# Sequence changes in a minibinder against a bacterial MarR-type protein

The target is a bacterial HTH marR-type domain-containing protein.

Target sequence: MAVVSDDLLALENQVCFGLAVATRSVIALYRPMLAPLSLTHPQYLVMLALWERDPRSVKDLSATLQLEPATLSPLLKRLESTGYIVRKRRVSDERTLDVTLTPEGRALRAEAKTIPPRIVERLRLPMSELESLREGLNALVAAAVRAD

Starting binder sequence: SMNFEGLSAEEIAALAAEMVENPEKVSKDDVLRFLNVIDDNEEKLGPRANDLYNAVVEMYFEYFEL

Folding the sequences together gives this model.
Amino acid sequence: MAVVSDDLLALENQVCFGLAVATRSVIALYRPMLAPLSLTHPQYLVMLALWERDPRSVKDLSATLQLEPATLSPLLKRLESTGYIVRKRRVSDERTLDVTLTPEGRALRAEAKTIPPRIVERLRLPMSELESLREGLNALVAAAVRAD
Amino acid sequence: SMNFEGLSAEEIAALAAEMVENPEKVSKDDVLRFLNVIDDNEEKLGPRANDLYNAVVEMYFEYFEL
Repeated sequence: MAVVSDDLLALENQVCFGLAVATRSVIALYRPMLAPLSLTHPQYLVMLALWERDPRSVKDLSATLQLEPATLSPLLKRLESTGYIVRKRRVSDERTLDVTLTPEGRALRAEAKTIPPRIVERLRLPMSELESLREGLNALVAAAVRAD
Repeated sequence: SMNFEGLSAEEIAALAAEMVENPEKVSKDDVLRFLNVIDDNEEKLGPRANDLYNAVVEMYFEYFEL
């Protein structure tokens, strides 16, 4: 066991630092797996949301992904240009812009299914540790939302 | 706010590199507008368009969202 530091300001004890480094490091693992699919990581998150359910309004995607509509707009434009989605005004309500998967975007899901097990393989962590981490992250997010 | 009218392919590539290297010198809104400029000029940028877009969007999320 390493000696436990009691310095409250030590960098290695800061949860915010750990989250920042983990985010960058894990996203970097996705980059080579997403490049053959013509996706950046934020575009992949959009696709994950649409694979769960389409159509989805831009407003719903913005809320689900926690991205401002202005941030989401160029991601959606790029995904449409690549041929994975279409954006259409809803027939029953012209104020609503719906995002729908194309046949190509829908078919891409099968290729994307290979990504999660490849990430798990690259991390080389026991599944029990990954499950504990997921539980800890869920608890942290819930606590942060309550404190807001 | 930055003016993106009439940029050549080489000027777009240079500006993308500048934004990626110096994100503190650009605004969030200008970067989002610039992503559209890359998309709108995909034909003249040719095969490099994808790499430029990806580099700029990755910088955007690292600097402005994370």

All structures and outcomes described here are computed predictions, not measurements.

## Trial 1: N50D

Binder N50, in helix 3, hydrogen-bonds to target R78. Predicted affinity for the N50D variant stays about the same, and the starting sequence remains the working design. D50 forms a salt bridge with R78, and binder E62 gains one with target R24. The cost of desolvating the charges may offset these pairings.

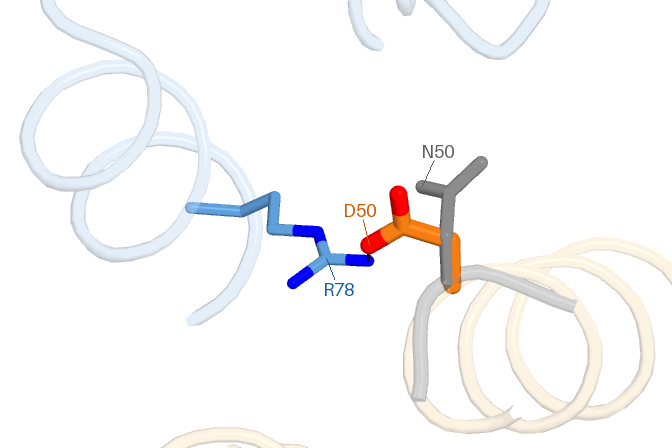
N50D beside target R78, with the old side chain in gray, the new one in orange and the target residue in blue. Each close-up shows one of several predicted models, with close polar atoms joined by dashes; the text goes by what most predictions agree on, which may be fewer bonds.

## Trial 2: Y53F

Binder Y53, in helix 3, rests against target R78 and hydrogen-bonds to the backbone of P74. It would seem that Y53F leaves predicted affinity far higher, and the variant becomes the working design. F53 loses the hydrogen bond but keeps the R78 contact. Binder D39 gains a salt bridge with target K77 and a hydrogen bond to S81, while binder E42 pairs with R78. Removing the hydroxyl may let helix 2 settle against this basic patch.

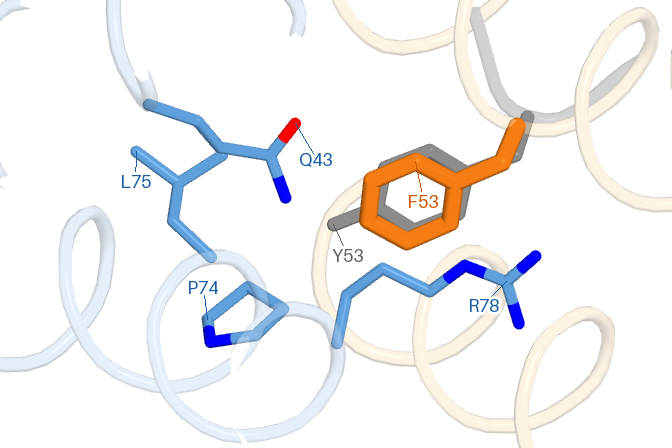
Y53F with target Q43, P74, L75 and R78.

## Trial 3: N50D

N50D now replaces the same hydrogen-bond partner of target R78 with F53 present. The variant is predicted to bind far less strongly than the working design and is dropped. D50 again pairs with R78, but binder D39 trades its salt bridge with target K77 for simple packing. The effect of D50 appears to depend on the surrounding residues.

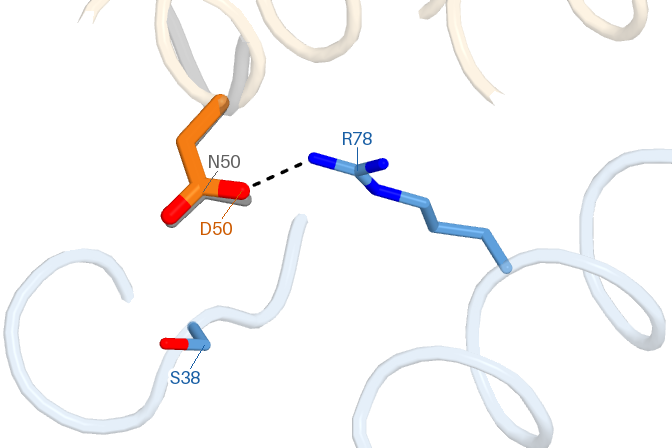
N50D with target S38 and R78.

## Trial 4: K28R/L32F/N36S

In binder helix 2, K28 grazes target T71, L32 lies against A70, T71 and P74, and N36 contacts K77. The prediction for K28R/L32F/N36S amounts to a large setback, and none of the changes is kept. R28 and S36 make no lasting target contact, and F32 loses P74. Among other shifts, binder D39 loses its bond to target S81, and binder D40 its salt bridge with K77. Helix 2 probably fits less well, though no single change can be blamed.

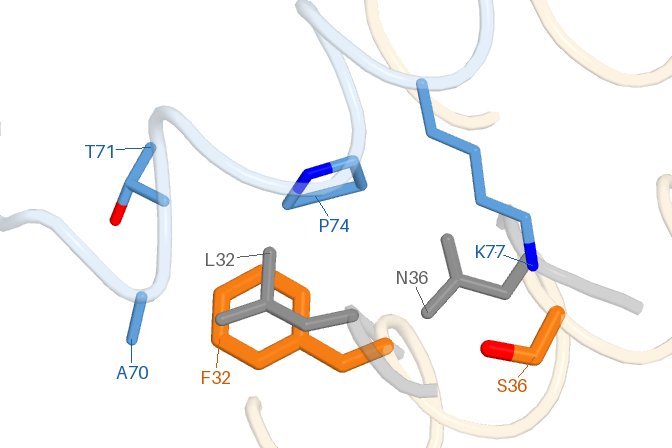
L32F and N36S with target A70, T71, P74 and K77.

## Trial 5: N36D/E42Y/V57R

Binder N36 touches target K77, E42 pairs with target R78, and V57 in helix 3 sits against target T40, P42 and L75. The variant's modelled affinity sinks far below that of the working design, which is retained. No reliable binding arrangement emerges. A long, charged arginine in a largely nonpolar site is one plausible cause, and loss of the E42 salt bridge is another.

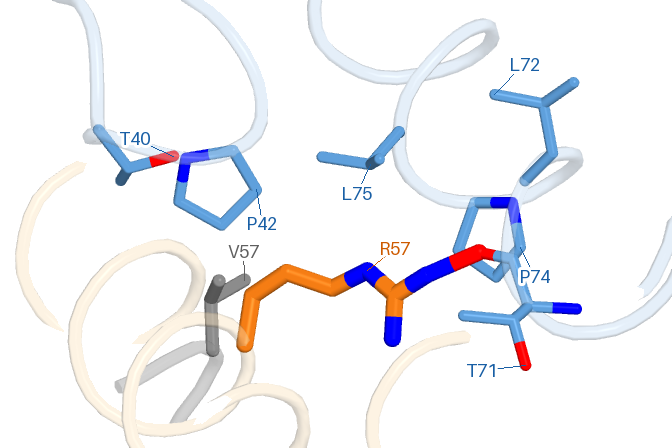
V57R with nearby target residues, including T40, P42 and L75.

## Trial 6: E58Y

Binder E58, in helix 3, lies against target R31 and forms a salt bridge with it. Introducing E58Y increases predicted affinity, and the change joins the working design. Y58 contacts target I27, R31, T40 and H41 and hydrogen-bonds to the H41 backbone, while binder N50 gains a hydrogen bond to target S38. The broader aromatic contact seems to outweigh the lost charge pair.

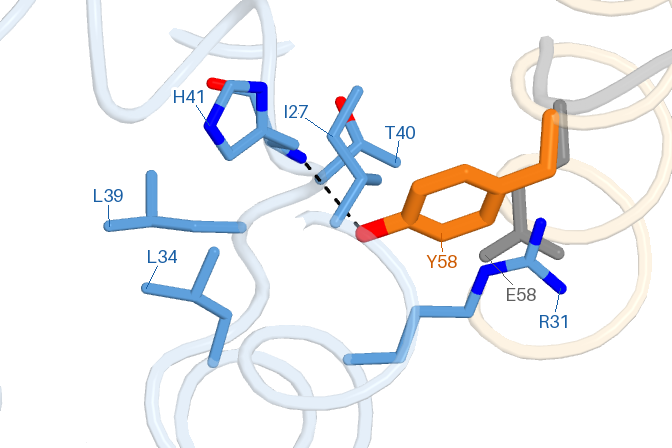
E58Y with target I27, R31, L34, L39, T40 and H41.

## Trial 7: D40L/N50F/F61M

Binder D40 in helix 2 pairs with target K77, N50 hydrogen-bonds to target S38 and R78, and F61 in helix 3 nestles among target P42, L67, T71 and L75. Predicted affinity for D40L/N50F/F61M goes down sharply, and the variant is discarded. It cannot be placed on the target with confidence. Two polar partners and an aromatic ring disappear together, and any of these losses could be responsible.

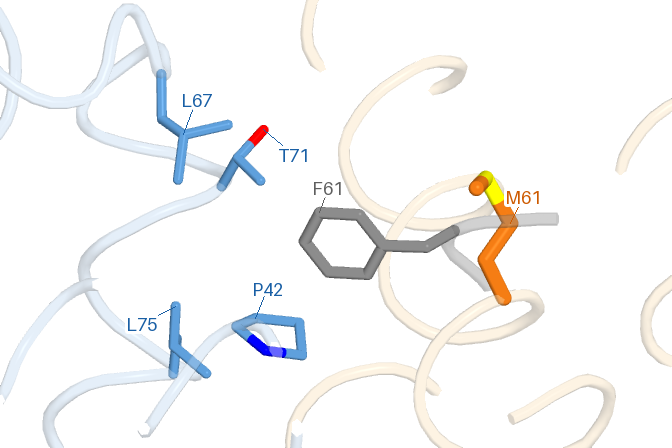
F61M with target P42, L67, T71 and L75.

## Trial 8: N3D

Binder N3 lies in a loop near the N-terminus and has no persistent target contact. N3D would seem to leave computed affinity about where it was, and the working design keeps N3. D3 also makes no lasting contact, which probably explains why its charge matters little.

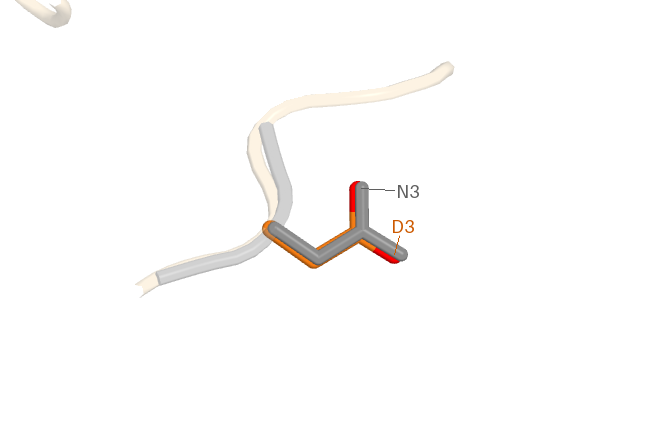
N3D, with no target residue near enough to be drawn.

## Trial 9: N36Q

Binder N36 leans on target K77 from helix 2. The N36Q variant is expected to bind less strongly than the working design and is set aside. Q36 keeps the K77 contact and also reaches target P74, so the contacts do not explain the decline.

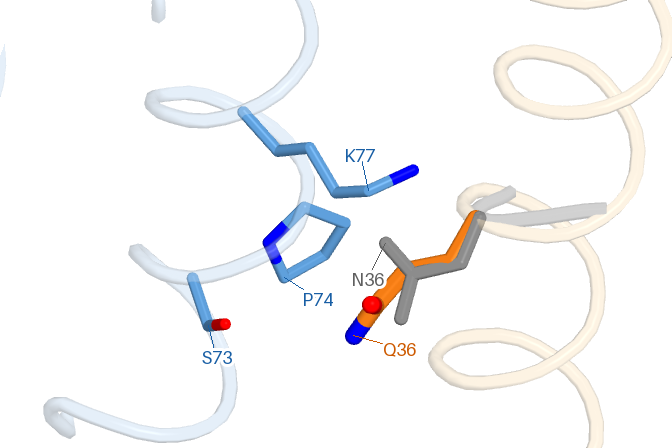
N36Q with target S73, P74 and K77.

## Trial 10: L35Y

Binder L35, in helix 2, makes a nonpolar contact with target P74. In summary, L35Y is a large predicted setback, and leucine stays. The variant has no well-defined bound position. Tyrosine may be too bulky or too polar for the space beside the proline.

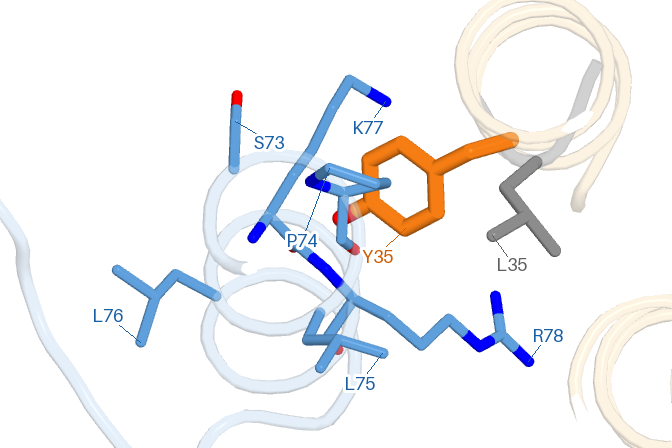
L35Y laid onto the earlier design's pose, with target residues S73 through R78.

## Trial 11: F53Y

Binder F53 rests on target R78, and F53Y restores the starting residue. The variant's computed affinity falls far below that of the working design, so F53 is retained. Y53 regains its hydrogen bond to the target P74 backbone, while binder D39 loses its K77 salt bridge, its R78 packing and its bond to S81. This mirrors trial 2 and suggests that the hydroxyl's hydrogen bond comes at the expense of better interactions nearby.

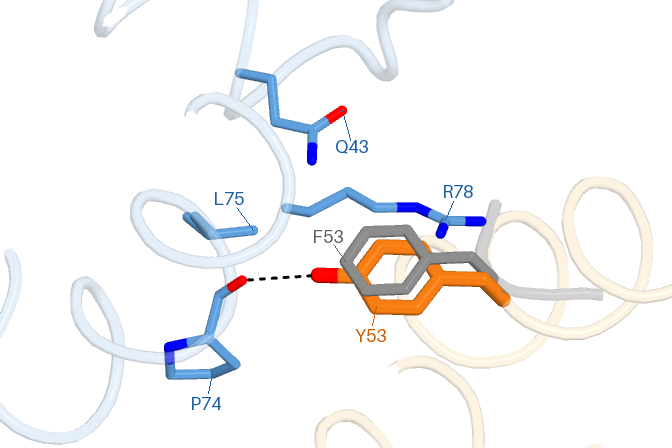
F53Y with target Q43, P74, L75 and R78.

## Trial 12: D39E

Binder D39, in helix 2, forms salt bridges with target K77 and R78, lies against R78 and hydrogen-bonds to S81. Introducing D39E greatly decreases predicted affinity, and the change is not kept. E39 preserves the R78 and S81 interactions but touches K77 without a salt bridge, and binder N50 loses its bond to target S38. The extra methylene probably prevents the carboxylate from serving both basic residues.

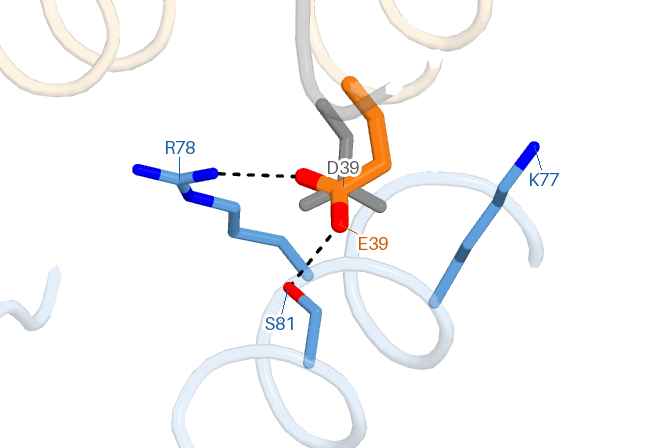
D39E with target K77, R78 and S81.

## Trial 13: L32F

Binder L32, which covers target A70, T71 and P74, is now changed alone. Predicted affinity for the L32F variant drops steeply, and the working design stands. No dependable complex is obtained, suggesting that the rigid ring fits poorly where leucine sits. This change could therefore have been enough to cause the setback in trial 4.

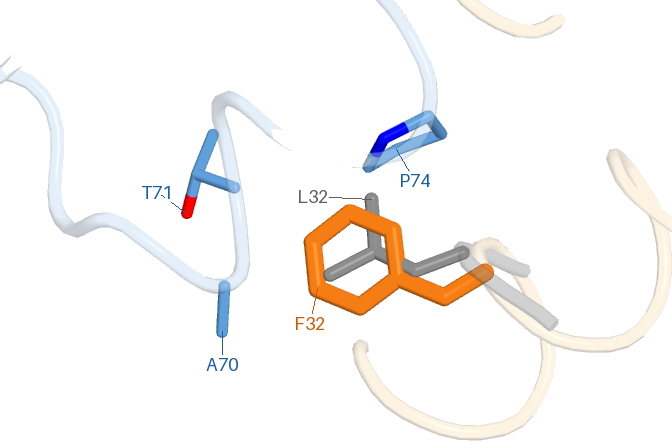
L32F with target A70, T71 and P74.

## Trial 14: D39I/Y58E/F61W

Binder D39 engages target K77, R78 and S81; Y58 spans target I27, R31, T40 and H41; and F61 contacts target P42, L67, T71 and L75. It would seem that D39I/Y58E/F61W leaves modelled affinity far lower, and the variant is dropped. I39 touches P74, K77 and R78 without polar bonds, and E58 engages only R31. W61 keeps P42 and L67 and reaches target L45, but loses T71 and L75. All three changes give up interactions, so each may contribute.

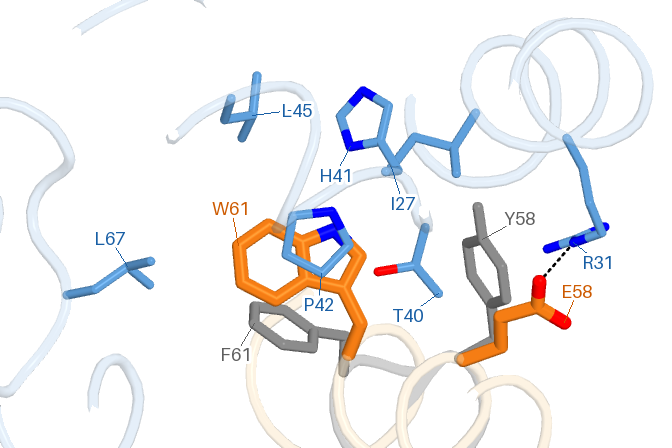
F61W and Y58E with target I27, R31, T40, H41, P42, L45 and L67.

## Trial 15: K28R/N50D/E62D

Binder K28 brushes target T71, N50 hydrogen-bonds to target S38 and R78, and E62 in helix 3 only just reaches target R24. The variant is predicted to bind more strongly than the working design and replaces it. R28 has no stable target contact, D50 keeps the S38 bond and forms a salt bridge with R78, and D62 forms one with R24. The charge pairs may account for the gain, but no change is isolated here, and N50D alone is neutral or strongly unfavorable in earlier backgrounds.

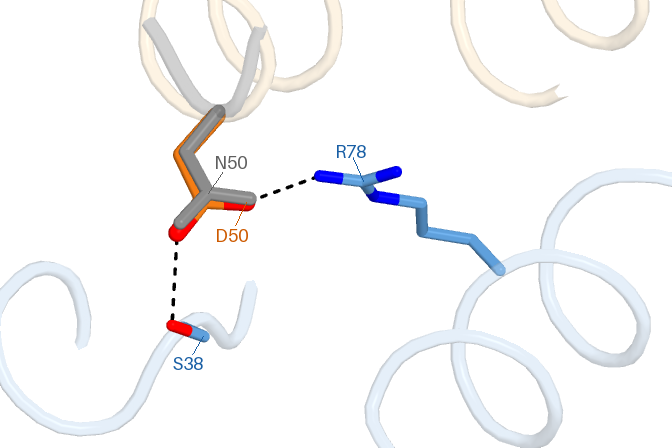
N50D with target S38 and R78.

## Trial 16: F61I

Binder F61 occupies the patch formed by target P42, L67, T71 and L75. The computed result for F61I is a large setback, and phenylalanine is kept. The variant's placement on the target is uncertain. The shorter, β-branched isoleucine probably cannot span the surface that the ring covers.

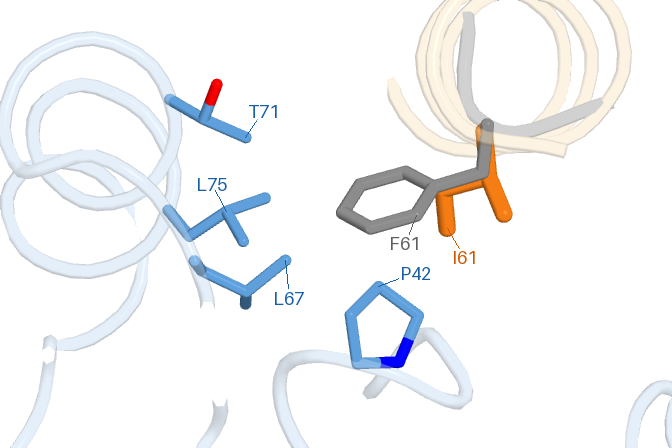
F61I laid onto the earlier design's pose, with target P42, L67, T71 and L75.

## Trial 17: Y58R

Binder Y58 lies across target I27, R31, T40 and H41 and bonds to the H41 backbone. The Y58R variant's predicted affinity sinks below that of the working design, and tyrosine remains. R58 touches only R31, and binder D62 loses its salt bridge with target R24. Reduced packing and repulsion between R58 and R31 are the likely causes.

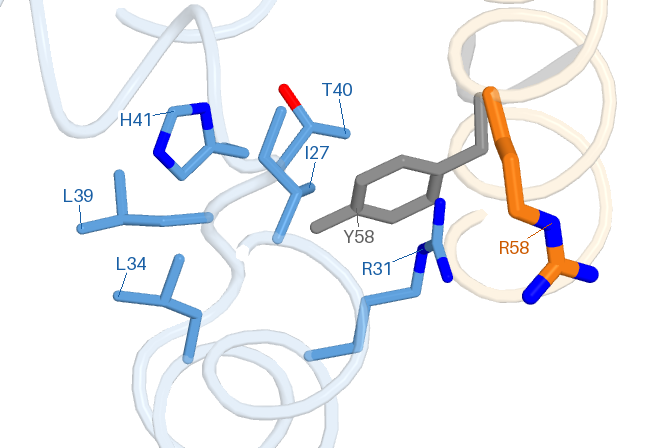
Y58R with target I27, R31, L34, L39, T40 and H41.

## The final design and what the target favors

The best design comes from trial 15 and carries K28R/N50D/Y53F/E58Y/E62D. Its interface is modelled with confidence, and it is predicted to bind far more strongly than the starting design.

Final binder sequence: SMNFEGLSAEEIAALAAEMVENPEKVSRDDVLRFLNVIDDNEEKLGPRADDLFNAVVYMYFDYFEL

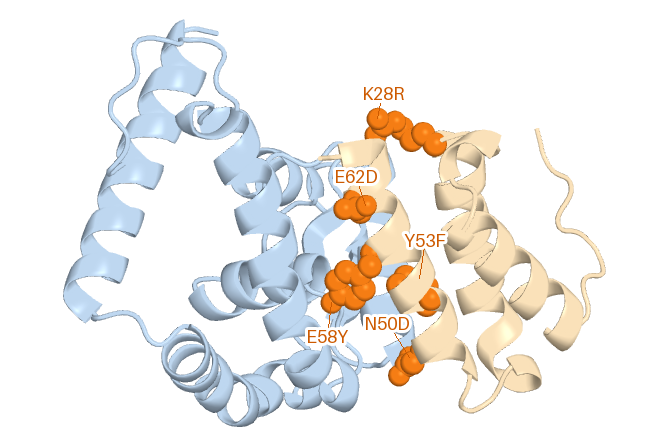
The final complex, with the target in pale blue, the binder in pale orange and side chains that differ from the start as orange spheres.

The predictions favor closely fitting nonpolar side chains over target P42, L67, A70, T71, P74 and L75, supplied by binder L32, L35, V57 and F61. They also favor phenylalanine at binder position 53, against target R78, and tyrosine at 58, where it covers target I27, R31, T40 and H41 and can bond to the backbone.

Around this core, the predictions favor acidic residues facing the target's basic ones. Binder D39, D40, E42 and D50 engage target K77 and R78, with the shorter aspartate preferred at 39, and binder D62 meets target R24. Support for D50 and D62 comes only from their combination with R28.

The single changes predicted to be worth avoiding are larger aromatics at binder positions 32 and 35, longer side chains at 36 and 39, tyrosine at 53, arginine at 58 and isoleucine at 61. An added hydrogen bond or salt bridge is best judged together with its effect on neighboring contacts, especially those of binder D39.